Client: The target is a bacterial polymerase beta nucleotidyltransferase domain-containing protein.

Target sequence: MNKMEYRSVWDERKEEERQRRKSAIEKAELVAKVLKDKYHAKETILFGSLVSRPDFLWCGTDIDLLVKGLNSKKYFKILAEVSALAHPFQIDLIPFEKAMSPIKKRALKEGLRI

Starting nanobody, numbered sequentially along its chain: QVQLVESGGGLVQAGGSLRLSCAASGSISSIKFMGWYRQAPGKERELVAAIQVRYGIPYYADSVKGRFTISRDNAKNTVYLQMNSLKPEDTAVYYCAALVNNLILSYWGQGTQVTVSS

Predicted structure:
Amino acid sequence: MNKMEYRSVWDERKEEERQRRKSAIEKAELVAKVLKDKYHAKETILFGSLVSRPDFLWCGTDIDLLVKGLNSKKYFKILAEVSALAHPFQIDLIPFEKAMSPIKKRALKEGLRI
Amino acid sequence: QVQLVESGGGLVQAGGSLRLSCAASGSISSIKFMGWYRQAPGKERELVAAIQVRYGIPYYADSVKGRFTISRDNAKNTVYLQMNSLKPEDTAVYYCAALVNNLILSYWGQGTQVTVSS
């Protein structure tokens, strides 16, 4: 493979990752709307690799959400519903009130409110 | 495929303690939650405790809060349920469960009996 063909393959991979990231963020926004409208969540912060390391999203992209005001008694019901909405992406749904301090600091510093 | 093996059940007097273990093997990188359900004779299976694997966040049924503690050893892919202040109503078969990918509660262990005598 010469340098022109190698660069072309690399450019195609970068565009695929850009589109995958865009799709994941759109799903995260749909999930955030459901959390707010149906489950009365107060805040949703998108964090993790989608926000902090967009150039290294080559596989296993997760949607990491830190959510304030999530009803803990309905957690697994909510998780099932939002996981279906987020398909094909994996979702980590983290209640703000239960998150350890390092997770909170990272999300508040680097995250996007959606 | 995920295989789950529970251990640590047994007979204990009320007020006593037991520690359950659940080791996961197979396609374990896809596991999002591990935890326990229990089923007493004549009752429906109910959630006891679960832990979110990536961030280590625990969840408990109201009936066990303050008495049971779930924890995970990442290196061994094993979750533990420390059961303190056991009551006769905790008597049940305890099933380890793993939730993977977009599925809720995808895999189950064979169960371990916990019996609490008065």

Consultant: All structures and binding outcomes here are computed predictions, with no experimental measurement behind them.

Client: Can N102S, in the binder's CDR3, be regarded as beneficial for engaging the target?

Consultant: No, it is predicted to be detrimental, so the starting design remains the running best. The asparagine only grazes the target's S83 and Q90, whereas the shorter serine rests against S83 and hydrogen-bonds to it. That looks like a gain, so the contacts do not explain the result.

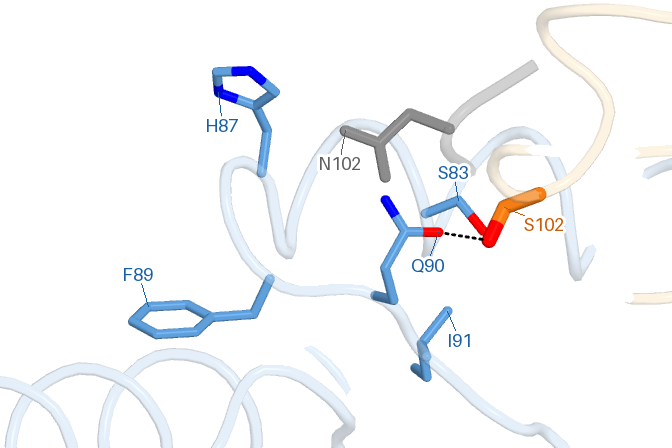
N102S, with the old side chain gray, the new one orange, and target residues including S83 and Q90 blue. Only one of the repeated predictions is pictured each time, with dashes for its possible hydrogen bonds; the discussion ignores those that don't recur across predictions.

Client: How would you characterise the impact of R54D, in CDR2, on the bound state?

Consultant: The predicted bound state is strongly destabilised, and R54 stays. The arginine forms salt bridges with the target's D62, D64 and D92, while the aspartate variant has no reliable placement. Putting a negative charge into this acidic cluster probably turns attraction into repulsion.

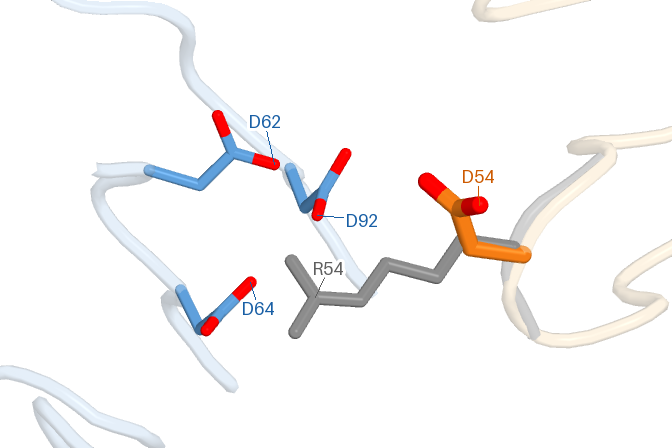
R54D laid onto the earlier design's pose, with target D62, D64 and D92.

Client: Could G56D, also in CDR2, boost the binder's affinity?

Consultant: Yes, it is predicted to boost binding, and this variant becomes the running best. Neither glycine nor aspartate makes lasting contact with the target, but the binder's Q52 gains a hydrogen bond to the backbone of target L93. The effect may be indirect: replacing a flexible glycine could settle the loop into a shape that presents its neighbours better.

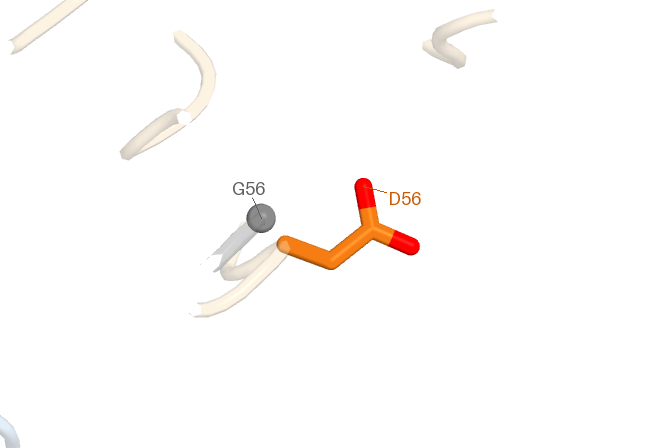
G56D, with no target residue close enough to be drawn.

Client: True or false: adding Y55F in CDR2 makes the design bind less tightly than the running best.

Consultant: False; it is predicted to bind more tightly, and the new running best carries both G56D and Y55F. Tyrosine lies against the target's F47, D92, I94 and I103 and hydrogen-bonds to D64. Phenylalanine keeps the contacts with D92, I94 and I103 but loses the other two. Perhaps the hydroxyl's bond does not repay the cost of shedding water beside the two isoleucines.

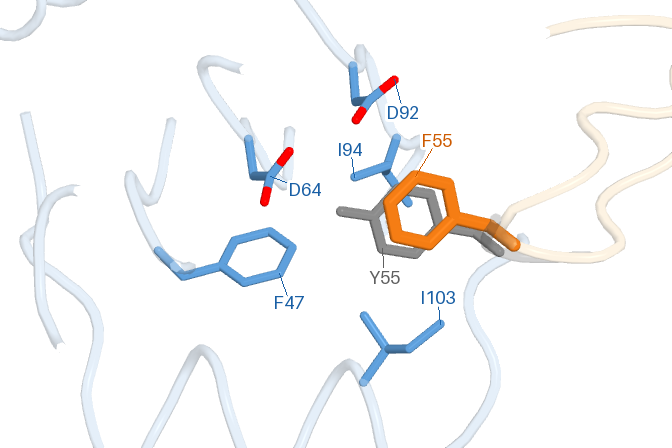
Y55F with target F47, D64, D92, I94 and I103.

Client: Would F33Y, in CDR1, benefit engagement of the target?

Consultant: No, it is predicted to be inconsequential, so F33 is kept. Both rings sit against Y75, F76 and L79 on a target helix. Tyrosine adds a hydrogen bond to Y75, while the binder's K32 loses contact with target Q90. The hydroxyl seems tolerated without bringing any net advantage.

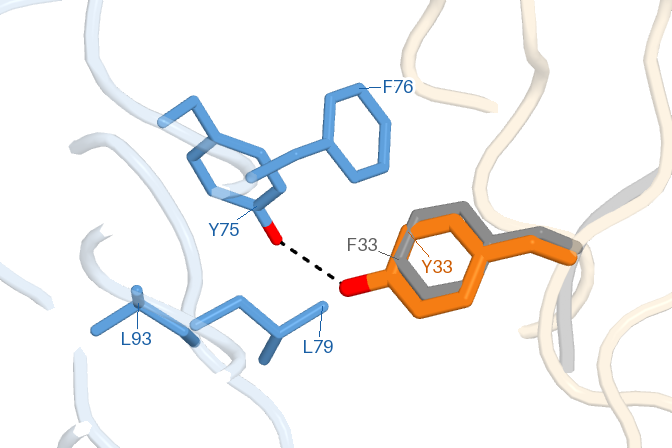
F33Y with target Y75, F76, L79 and L93.

Client: What impact does K32R, in CDR1, have on the bound state?

Consultant: The modelled bound state is about as stable as before, and the running best keeps its lysine. Either side chain forms salt bridges with the target's D62 and D92 and leans on Q90. A positive charge on a long, flexible arm appears to serve in either form.

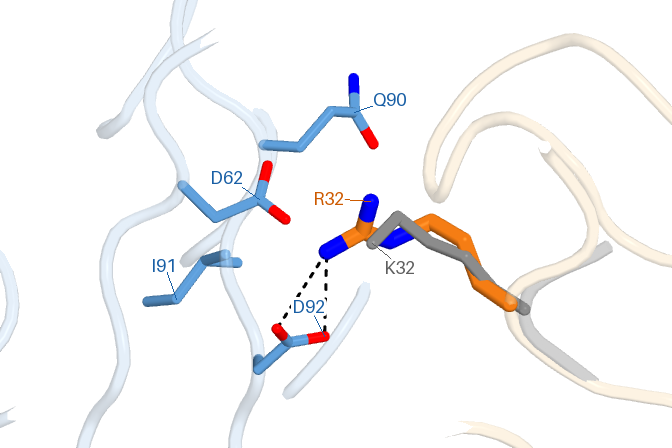
K32R with target D62, Q90, I91 and D92.

Client: Could F33L strengthen the binder's hold?

Consultant: No, it is expected to reduce binding sharply and is not carried forward. Phenylalanine covers the target's Y75, F76 and L79, but with leucine no dependable pose emerges. Leucine is hydrophobic too, so what is missing is probably the broad, flat ring that phenylalanine and tyrosine share.

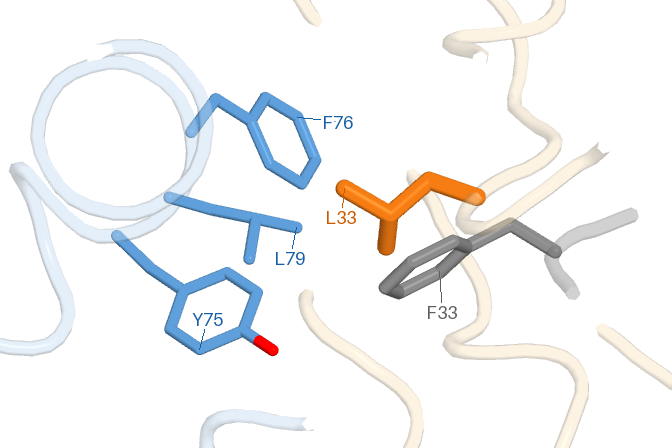
F33L with target Y75, F76 and L79.

Client: True or false: the F33I variant binds less tightly than the running best does.

Consultant: True, it is predicted to bind far less tightly, so F33 stays. In place of the ring's packing against target Y75, F76 and L79, there is again no trustworthy arrangement. Isoleucine branches close to the backbone and has less reach. The variants at this position together suggest that the helix favors an aromatic partner.

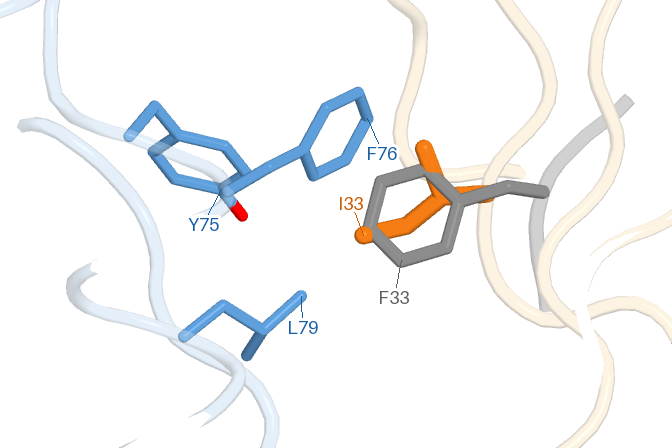
F33I with target Y75, F76 and L79.

Client: Can A50F, in CDR2, be regarded as beneficial?

Consultant: No, it is predicted to be highly detrimental, and alanine is retained. Alanine just brushes the target's F76, while phenylalanine presses against it. The binder's L103 also gains contact with target F76 and L79, and its N102 gains a hydrogen bond to Q90. However, binder K32 leaves Q90, and the backbone of binder P58 loses its hydrogen bond to target K98. The extra bulk may shift how the whole binder sits, despite the added contacts.

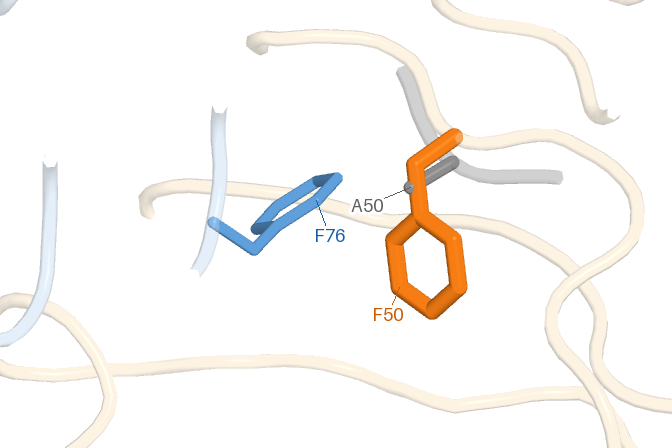
A50F with target F76.

Client: How would you characterise the effect of N102Y on the bound state?

Consultant: The bound state is computed to be destabilised, so N102 stays. In the running best, this asparagine now touches the target's L79 and hydrogen-bonds to S83 and the backbone of I91, while its own backbone bonds to Q90. Tyrosine lies against L79, S83 and I91, keeps the I91 bond and adds one to D92. It gives up the bonds to S83 and Q90, and binder K32 loses its Q90 contact. Since serine also fares worse, asparagine's size and amide group may suit this polar spot particularly well.

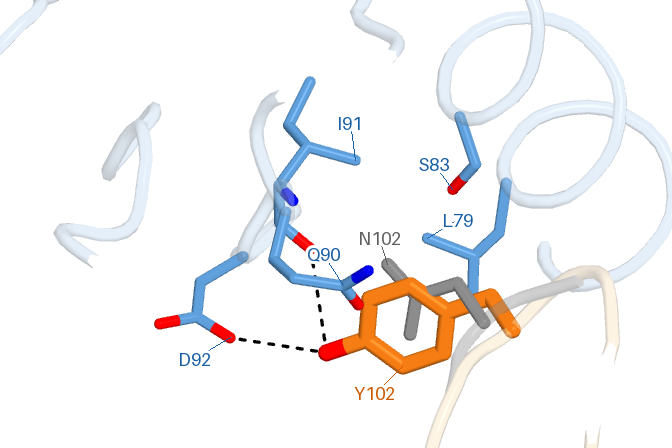
N102Y with target L79, S83, Q90, I91 and D92.

Client: Could P58V, in CDR2, boost affinity?

Consultant: No, predicted binding drops steeply, and the change is set aside. Proline's backbone hydrogen-bonds to the target's K98, which valine hardly reaches. The binder's Q52 trades its bond to the L93 backbone for one to D92, and its N102 loses the backbone bond to Q90. New contacts from binder F55 to target F47 and binder I57 to target I94 do not compensate. Proline's rigidity probably holds the loop in register.

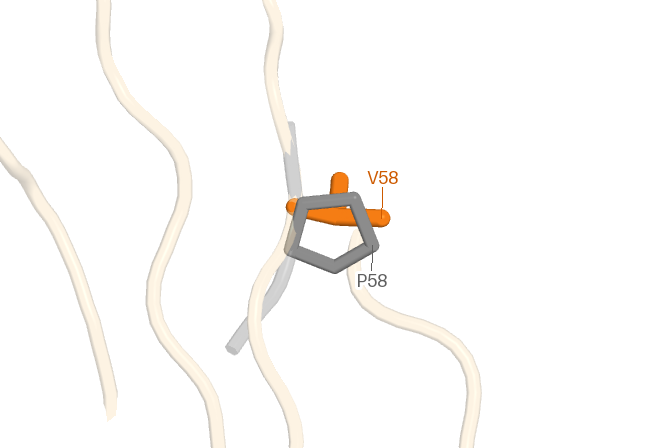
P58V, with no target residue near enough to be drawn.

Client: True or false: I57L, in CDR2, leaves binding weaker than in the running best.

Consultant: True, binding is predicted to be much weaker, so I57 remains. Isoleucine rests against the target's K98, whereas the leucine variant cannot be placed with confidence. The two are equal in size, and that contact hardly explains so large an effect. Isoleucine's branching near the backbone may help shape the loop.

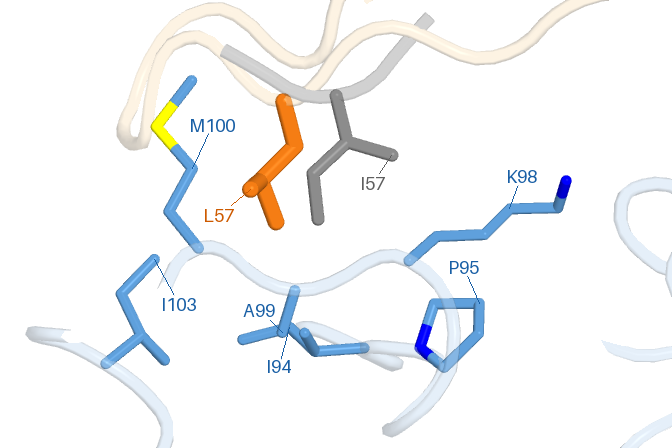
I57L with target residues including I94, P95, K98 and I103.

Client: Is P58L beneficial for engaging the target?

Consultant: No, it is predicted to be very detrimental, and proline stays. The backbone hydrogen bond to target K98 gives way to a glancing touch. The binder's I57, N102 and L103 gain packing against target I94, I91 and F76, respectively. Yet binder Q52 loses its bond to the L93 backbone, and N102 loses its bonds to S83 and Q90. As with valine, removing proline seems to disturb hydrogen bonds well beyond its own position.

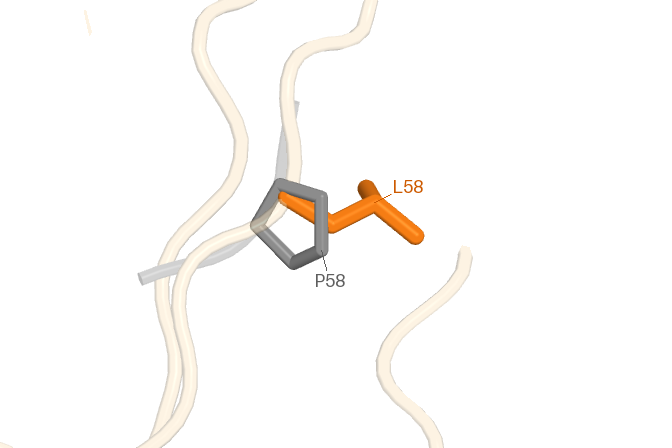
P58L, with no target residue within drawing range.

Client: What does F55E do to the bound state?

Consultant: It greatly destabilises the predicted complex and is not adopted. Phenylalanine fits against the target's D92, I94 and I103, but glutamate yields no convincing pose. It removes a hydrophobic surface and would bring negative charge near target D64 and D92, both plausible penalties.

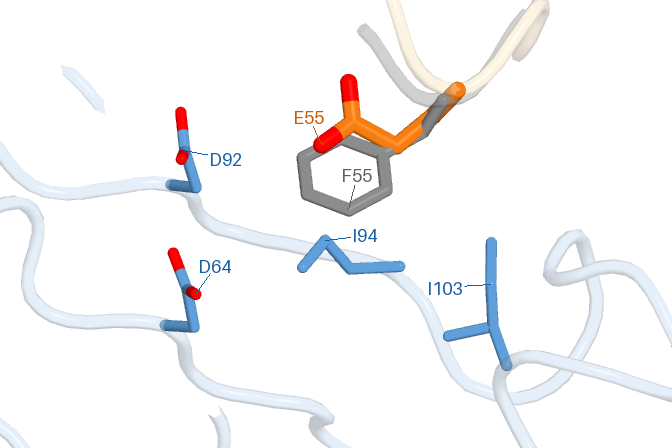
F55E laid onto the earlier design's pose, with target D64, D92, I94 and I103.

Client: Could F55M improve binding?

Consultant: No, it is expected to reduce binding greatly, so F55 is kept. The ring's contacts with target D92, I94 and I103 give way to an uncertain placement. Methionine is uncharged and hydrophobic, but also slender and flexible. Taken with tyrosine and glutamate, this suggests that the site prefers a rigid aromatic ring, ideally without a hydroxyl.

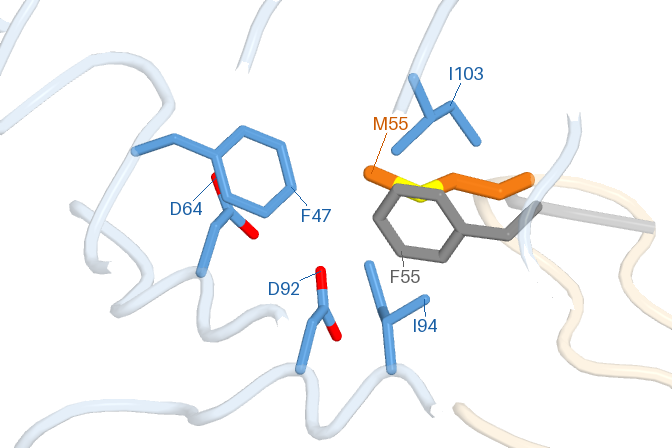
F55M with target F47, D64, D92, I94 and I103.

Client: True or false: the K32F variant binds less tightly than the running best.

Consultant: True, predicted binding is far weaker, and K32 stays. Lysine pairs with the target's D62 and D92 and touches Q90, while the phenylalanine variant finds no secure pose. A ring cannot form those salt bridges. Since arginine is tolerated, positive charge is probably what matters here.

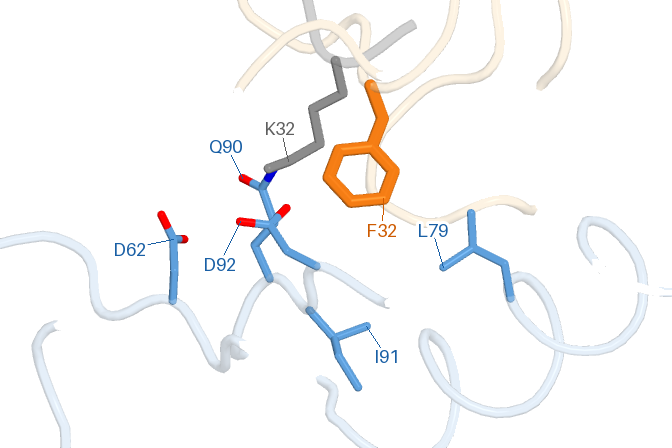
K32F with target D62, L79, Q90, I91 and D92.

Client: Can Q52N, in CDR2, be regarded as beneficial?

Consultant: No, it is predicted to be strongly detrimental, so glutamine is retained. Glutamine hydrogen-bonds to the backbone of target L93, whereas asparagine only skims D92 and I94. Binder I57 gains contact with target I94, but the backbone bonds from binder P58 to K98 and binder N102 to Q90 disappear. With one carbon fewer, the amide probably falls short of the target's strand.

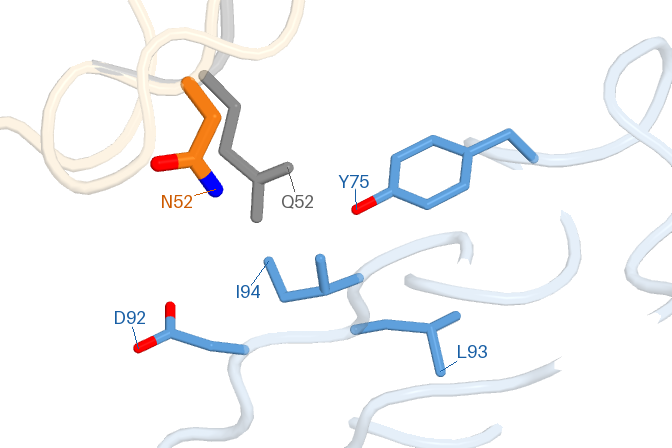
Q52N with target Y75, D92, L93 and I94.

Client: Which design comes out best overall?

Consultant: The one carrying G56D and Y55F. It is predicted to bind far better than the starting design, although its modelled interface is only moderately certain.

Final sequence: QVQLVESGGGLVQAGGSLRLSCAASGSISSIKFMGWYRQAPGKERELVAAIQVRFDIPYYADSVKGRFTISRDNAKNTVYLQMNSLKPEDTAVYYCAALVNNLILSYWGQGTQVTVSS

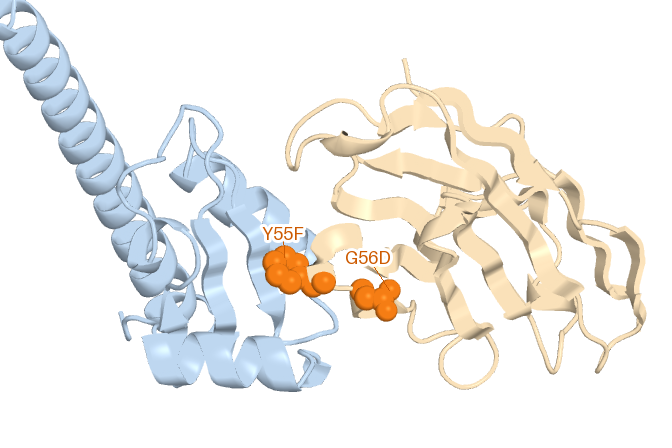
The whole final complex, with the target pale blue, the binder pale orange and the side chains that differ from the start as orange spheres.

Client: What does this target want from a binder?

Consultant: The predictions favor positive charge facing the target's acidic D62, D64 and D92, supplied by arginine at binder position 54 and lysine or arginine at 32. They also favor aromatic rings: phenylalanine or tyrosine at 33 against the helix bearing Y75, F76 and L79, and phenylalanine at 55 against I94 and I103.

Around these anchors, they prefer binder Q52 reaching the target's L93 backbone, and binder N102 bonding to S83, Q90 and I91. The binder's D56, I57 and P58 are favored as well, possibly for the shape they give CDR2.

They argue against acidic side chains at binder positions 54 and 55, replacing the rings at 33 and 55 with aliphatic chains, losing the charge at 32, and bulky rings at 50 or 102. Even conservative changes at 52 and 57 are predicted to be costly, and extra contacts alone are a poor guide to a better design.